A tryptophan on a β-strand, with several lysines nearby, was the most distinctive residue of the binding site. The site also took in a loop carrying an arginine and a histidine, and a helical patch of leucine, methionine and alanine. The target was a sorbose subfamily IIB component of a PTS system from the Terrabacteria group, and the binder was a 68-residue minibinder with two helices. All structures and binding effects described here were computed rather than measured.

Target sequence: MDKIGHVRIDDRLIHGQIVASWISVLGCNTIVVADDKAAGDPLQSMLLEMAVPPGIKLKILKVADAAAWLNSPEAERPRTLVVLRDVVSALALVDQGVELDEINVGNVSANPKKTKYSKSVWLDEQDIENFRSLRDKGIYLEVRVVPSEKGTDLFSMVK

Starting binder: SSLIEITKELIKIVKKAIKETEREIDKADKEGASKEYEWILHKILDALLIIENVLEFILRKLEEIANQ

Each candidate was built from and compared with the parent sequence, meaning the best design up to that point.

## Candidate 1: position 16

The substitution was K to E at position 16, in the binder's first helix, where the lysine had no persistent contact with the target. With it installed, the design was predicted to be a roughly equivalent binder, and the starting sequence remained the parent. The glutamate made no lasting contact either, which probably explains why the charge reversal was tolerated.

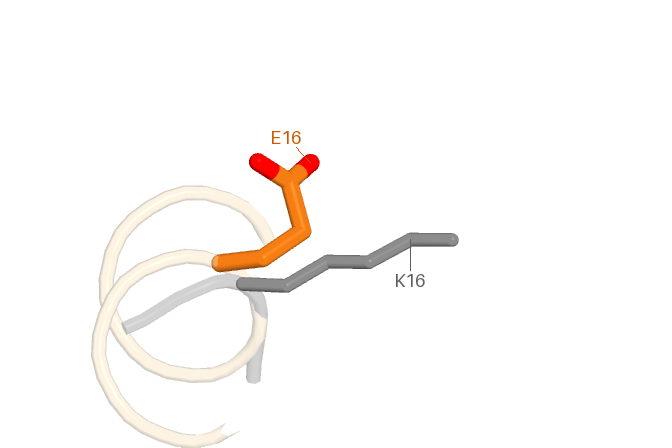
K to E at position 16, with no target residue near enough to draw; close-ups show old side chains in gray, new ones in orange and target residues in blue. Throughout, dashed lines are the polar contacts of just the one model drawn; the text counts only contacts that most of the models share.

## Candidate 2: position 12

K to R at position 12 replaced another first-helix lysine that did not engage the target. Binding was predicted to be comparable, and the parent was kept. The arginine preserved the charge and also stayed clear of the interface. Binder D46 gained packing against target R12, to no evident benefit.

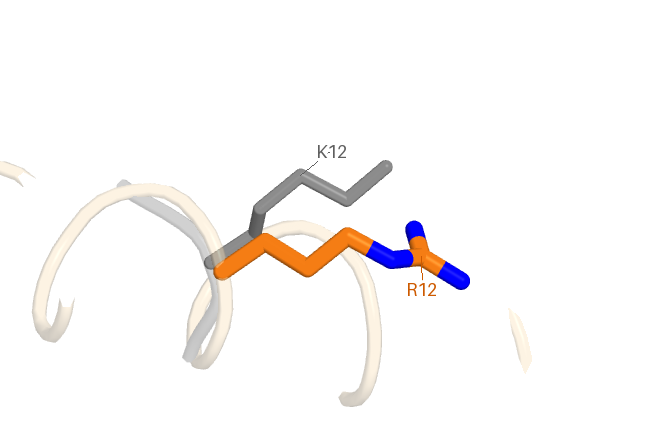
K to R at position 12, with no target residue in range.

## Candidate 3: positions 29, 53 and 57

This candidate combined D to Q at position 29, N to Y at position 53 and F to Y at position 57. In the first helix, D29 had formed a salt bridge with target K116 and rested against K119. In the second, N53 had touched target A51 and F57 had touched M50. The substitutions severely compromised predicted affinity and were discarded.

Q29 still lay against both lysines but, being neutral, could not form the salt bridge. Y53 touched target M50 and A51, and Y57 stayed on M50. Binder W39 gained target N111, while binder K35, E38 and L49 lost packing on P112, K116 and R12, respectively. The missing charge and the added bulk at position 53 were both plausible causes.

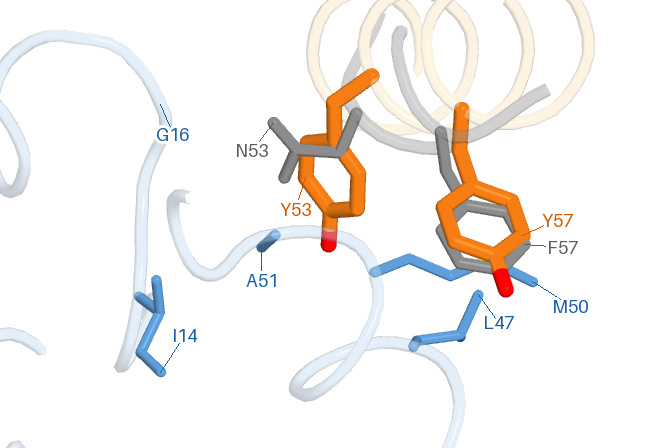
N to Y at position 53 and F to Y at position 57, with target I14, G16, L47, M50 and A51.

## Candidate 4: positions 15, 26 and 60

The substitutions were K to Y at position 15, D to E at position 26 and R to M at position 60. Binder K15 had only grazed target Q17, and D26 had paired with target K119. R60, in the second helix, had hydrogen-bonded to the backbone of target M50 and packed against P54. The predicted outcome was a less stable complex, so the parent stood.

Y15 remained marginal, and E26 kept the salt bridge while adding packing on K119. M60 could not donate the hydrogen bond and scarcely reached P54. This was the most visible loss, although it was not tested alone.

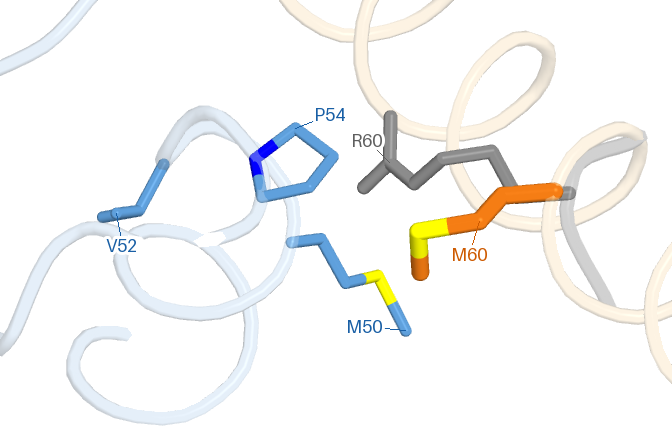
R to M at position 60, beside target M50, V52 and P54.

## Candidate 5: position 26

D to R at position 26 replaced the salt-bridge partner of target K119. With arginine installed, the design was predicted to be an inferior binder and was dropped. R26 held no stable contact with the target. The likely cause was the exchange of an attractive ion pair for two neighboring positive charges.

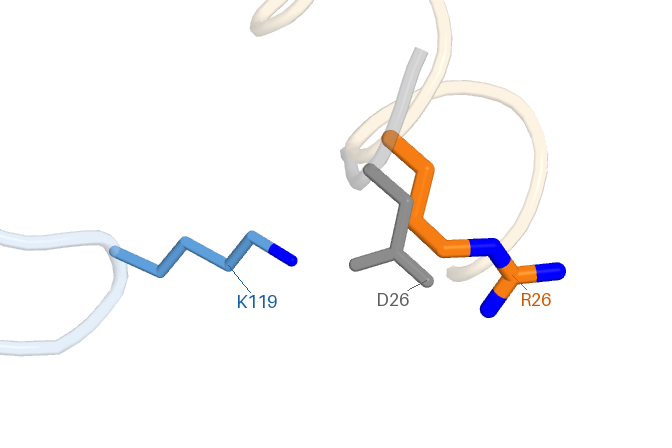
D to R at position 26, with target K119.

## Candidate 6: position 25

I to K at position 25 changed a first-helix residue that had lightly brushed target K119. Binding was expected to be poorer, and the substitution was not kept. K25 found no steady partner. Further along the interface, binder H42 moved from target A110 to S109, D46 went from a salt bridge to simple packing on target R12, and L49 lost its contact with that arginine. A positive charge near target K119 may have shifted the binder as a whole.

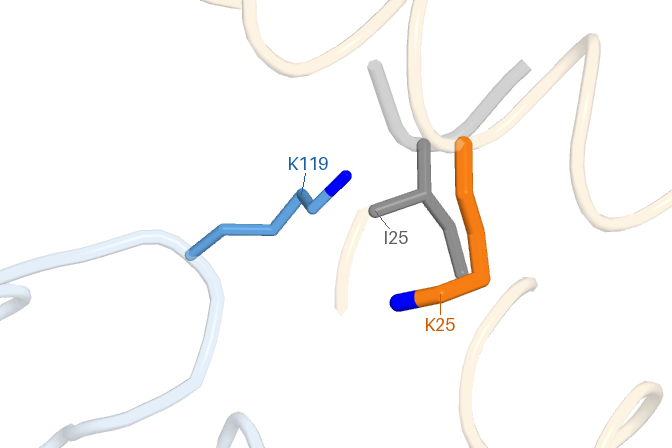
I to K at position 25, with target K119.

## Candidate 7: positions 35, 38 and 45

Three second-helix residues changed: K to P at position 35, E to I at position 38 and L to M at position 45. K35 had packed against target P112 and W122 and hydrogen-bonded to the K114 backbone. E38 had packed against target W122 and K116, forming a salt bridge with the latter, while L45 barely reached R12. The set lowered predicted affinity and was not carried forward.

P35 retained only P112, I38 retained only W122, and M45 stayed peripheral. Binder D29 lost its packing on target K119, though E52 gained a hydrogen bond to target Q17. Neither proline nor isoleucine could reproduce the original polar interactions, which probably contributed to the decline.

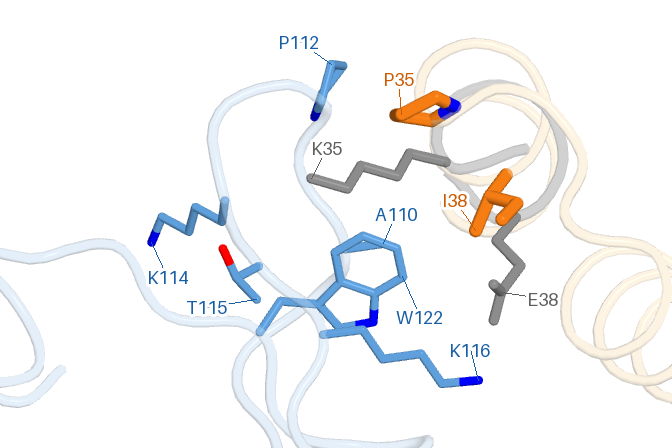
K to P at position 35 and E to I at position 38, with target P112, K114, K116 and W122 among the residues drawn.

## Candidate 8: positions 29, 36 and 57

This candidate carried D to E at position 29, E to P at position 36 and F to Y at position 57. The original residues had contacted target K116 and K119, target P112 and target M50, respectively. The complex was predicted to be destabilized, and the parent was retained.

E29 kept the K116 salt bridge but no longer packed against K119. P36 hardly touched P112, and Y57 remained on M50. Either the longer acid or the proline could have been responsible, and the tyrosine's effect could not be separated from theirs.

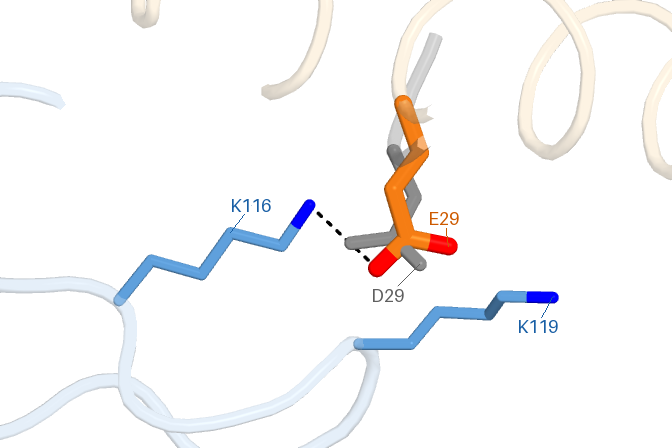
D to E at position 29, with target K116 and K119.

## Candidate 9: positions 38, 42 and 46

The substitutions, all along the second helix, were E to R at position 38, H to K at position 42 and D to E at position 46. E38 had engaged target K116 and W122, H42 had rested on A110, and D46 had formed a salt bridge with R12. With these installed, the design was predicted to be a far inferior binder and was set aside.

No reliable binding arrangement emerged, so new contacts could not be assigned. Repulsion was a reasonable inference, since two basic side chains had been introduced opposite an already basic surface.

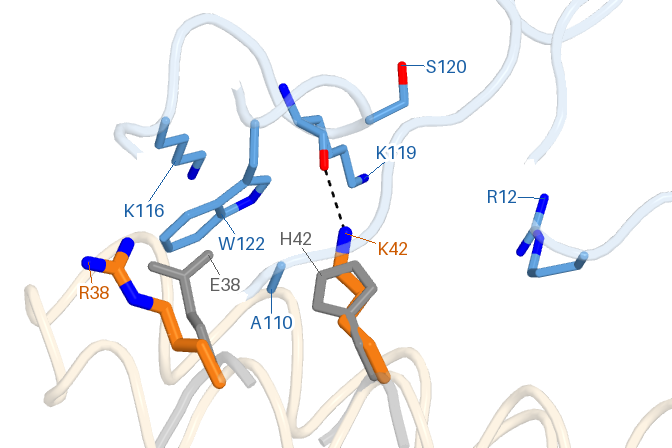
E to R at position 38 and H to K at position 42, with target R12, A110, K116, K119, S120 and W122.

## Candidate 10: position 47

A to P at position 47 altered a residue in the middle of the second helix that had no regular contact with the target. Binding was predicted to be better, and this candidate became the parent sequence.

P47 did not engage the target itself. However, binder I25 now packed against target K119, H42 hydrogen-bonded to target R12, and I50 packed against target L47. Proline lacks a backbone NH and often bends a helix, so a small change in shape may have seated these residues more closely.

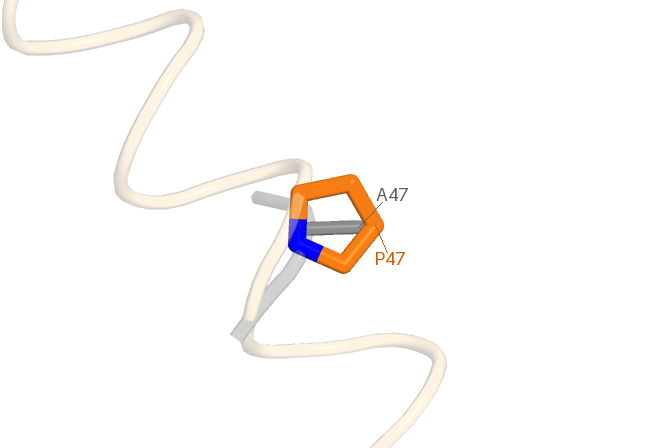
A to P at position 47, with no target residue close enough to appear.

## Candidate 11: positions 29 and 57

On the P47 parent, D to E at position 29 was paired with F to T at position 57. D29 had contacted target K116 and K119, and F57 had covered target M50. The pair sharply reduced predicted affinity and was rejected.

The binder could not be placed on the target with confidence. Threonine is much smaller than phenylalanine and suits helices poorly, so it may have left M50 uncovered. The glutamate, also present in candidate 8, could have contributed as well.

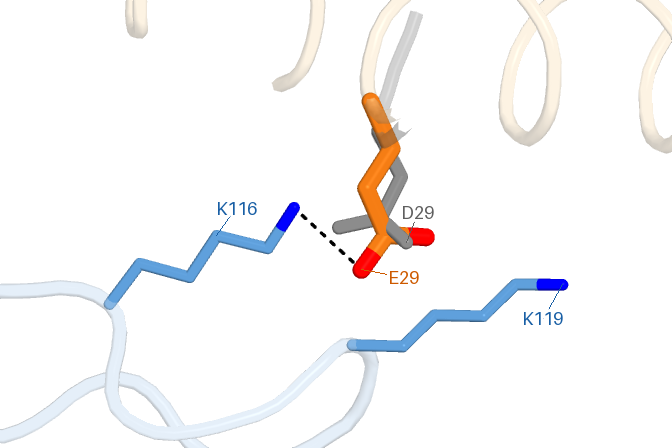
D to E at position 29, shown with target K116 and K119.

## Candidate 12: position 29

D to R at position 29 reversed the charge of the residue that paired with target K116 and packed against K119. The predicted outcome was a greatly destabilized complex, and the parent was unchanged. R29 only skimmed the two lysines. Binder I25 and D26 also lost their hold on target K119, suggesting that repulsion had loosened this stretch of the first helix.

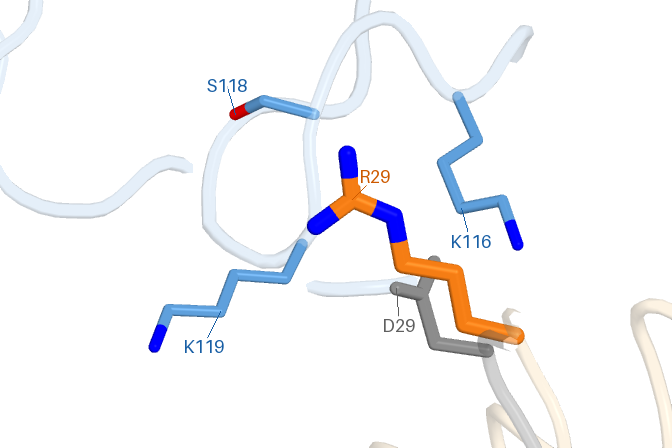
D to R at position 29, with target K116, S118 and K119.

## Candidate 13: positions 53 and 57

N to D at position 53 was combined with F to Y at position 57. N53 had packed against target A51, and F57 against M50. With both installed, the design was predicted to be a superior binder, and it became the parent sequence.

D53 kept A51, added packing on target H15 and hydrogen-bonded to the backbone of target G16. A short carboxylate is well suited to accepting a bond from a backbone NH. Y57 preserved the aromatic contact with M50. The new contacts pointed toward the aspartate, but neither substitution was tested alone.

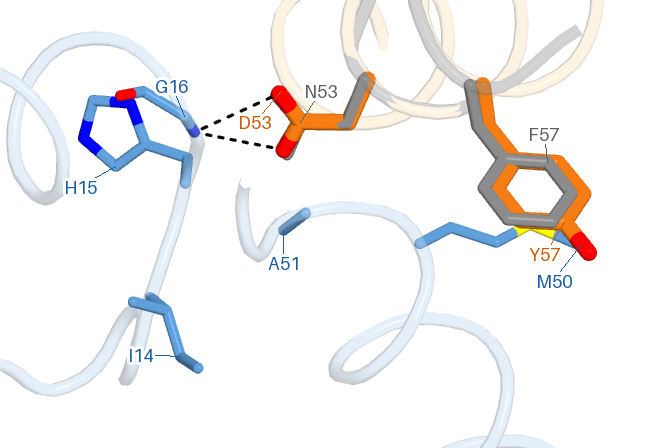
N to D at position 53 and F to Y at position 57, with target I14, H15, G16, M50 and A51.

## Candidate 14: positions 39 and 49

The substitutions were W to Y at position 39 and L to E at position 49, both in the second helix. W39 had lain against target A110 and P112, and L49 against target R12 and H15. Binding was expected to be poorer, and neither was adopted.

Y39 kept both contacts and added target N111. E49 formed a salt bridge with R12 and both packed against and hydrogen-bonded to H15. Meanwhile, binder H42 and D46 lost their polar bonds to R12, and D53 lost its packing on H15. The glutamate appeared to compete for partners that were already engaged, although the smaller ring at position 39 may also have mattered.

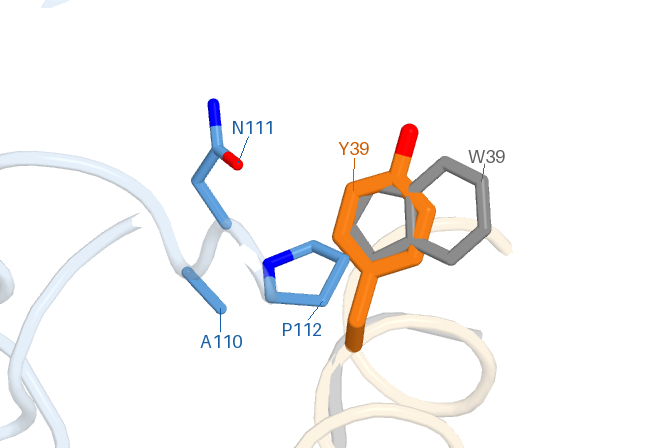
W to Y at position 39, with target A110, N111 and P112.

## Candidate 15: positions 35 and 38

This candidate carried K to W at position 35 and E to Y at position 38. Both original residues had packed against target W122. K35 had also touched P112 and bonded to the K114 backbone, and E38 had paired with K116. The substitutions heavily compromised predicted affinity and were discarded.

W35 stayed on P112 and W122 without the hydrogen bond. Y38 touched target A110 and W122 and bonded to the K119 backbone, but gave up the salt bridge. Binder W39 lost target P112 and H42 lost A110, while E52 gained a bond to Q17. The rings probably crowded their neighbors while removing useful polar interactions.

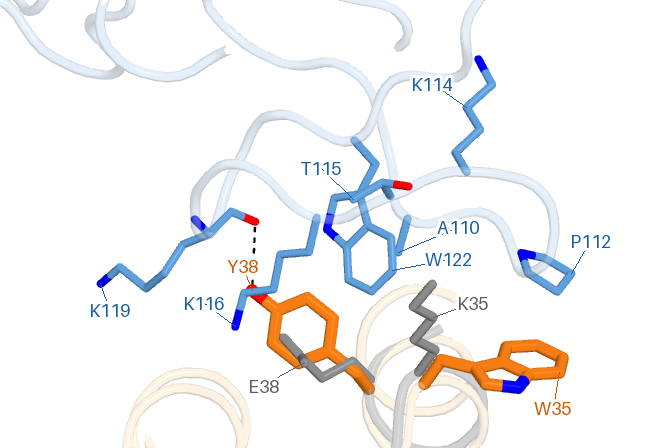
K to W at position 35 and E to Y at position 38, with target A110, P112, K114, K116, K119 and W122 among those drawn.

## Candidate 16: position 53

D to E at position 53 lengthened the side chain that packed against target H15 and A51 and bonded to the G16 backbone. The complex was predicted to be much less stable, so the aspartate stayed. E53 kept the hydrogen bond but lost the packing on both residues. With the charge unchanged, the extra methylene group was most likely too much for a close fit.

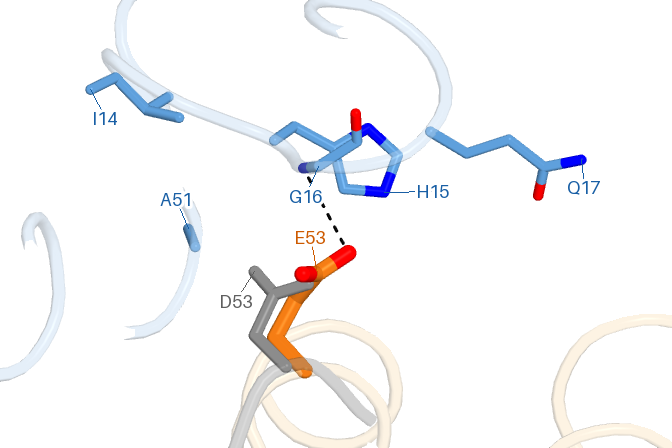
D to E at position 53, with target I14, H15, G16, Q17 and A51.

## Candidate 17: positions 16, 42 and 56

The substitutions were K to E at position 16, H to N at position 42 and E to N at position 56. Binder K16 and E56 had no sustained target contacts, whereas H42 had hydrogen-bonded to target R12 and rested on A110. With all three installed, the design was predicted to be a superior binder and replaced the parent.

N42 kept the bond to R12 but not the packing on A110, and E16 and N56 made no steady contacts. These contacts did not explain the gain. The position 16 substitution had made little difference alone in the starting design, but none of the three was isolated in this parent.

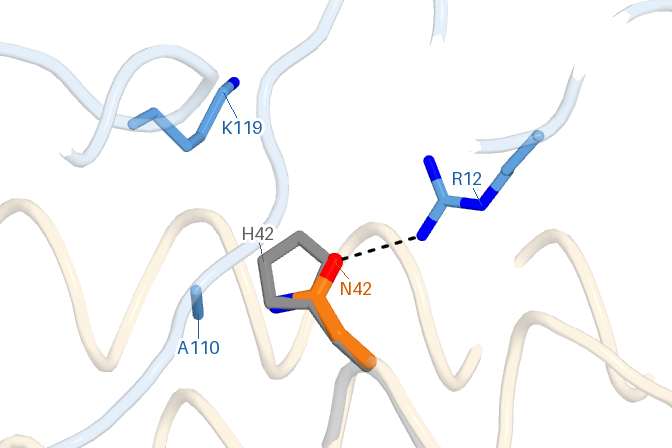
H to N at position 42, with target R12, A110 and K119.

## The resulting design and the target's preferences

Candidate 17 was the best design overall, with a confidently modelled interface and far better predicted binding than the start. It carried E16, N42, P47, D53, N56 and Y57.

Final binder: SSLIEITKELIKIVKEAIKETEREIDKADKEGASKEYEWILNKILDPLLIIEDVLNYILRKLEEIANQ

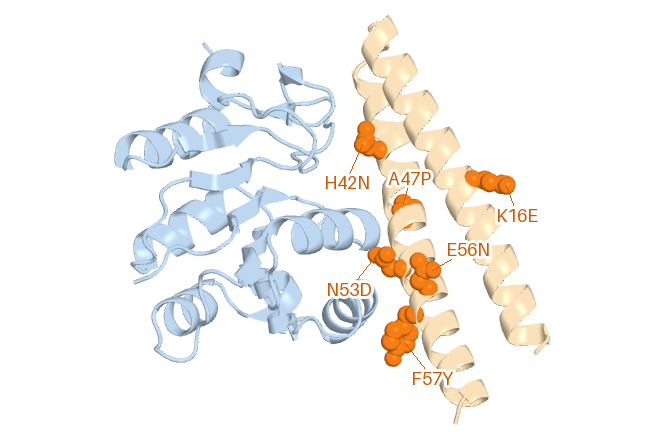
The final complex, with the target in pale blue, the binder in pale orange and side chains that differ from the start as orange spheres.

The predictions favored acids opposite the target's basic residues: binder D26 at K119, D29 and E38 at K116, and D46 at R12. Around target W122 and P112, they favored keeping binder K35 and E38, which combined packing with polar bonds, alongside E36 and W39. A compact hydrogen-bond acceptor at binder position 42 and leucine at position 49 suited target R12. The fit was particularly strict at binder position 53, where a short aspartate nestled against target H15, G16 and A51.

The favored designs also covered the target's hydrophobic patch, with binder I50 on L47, V54 and an aromatic residue at position 57 on M50, and R60 on P54. Proline at binder position 47 helped, apparently indirectly, although candidates with proline at the contact positions 35 or 36 were predicted to bind less well.

The clearest things to avoid, according to the predictions, were a positive charge at binder position 25, 26 or 29 and a longer acid at position 53. Evidence from combined substitutions also weighed against replacing D29 with glutamate or glutamine, placing bulky rings at positions 35, 38 or 53, adding basic residues at 38 and 42, shrinking position 57, or introducing a competing acid at position 49.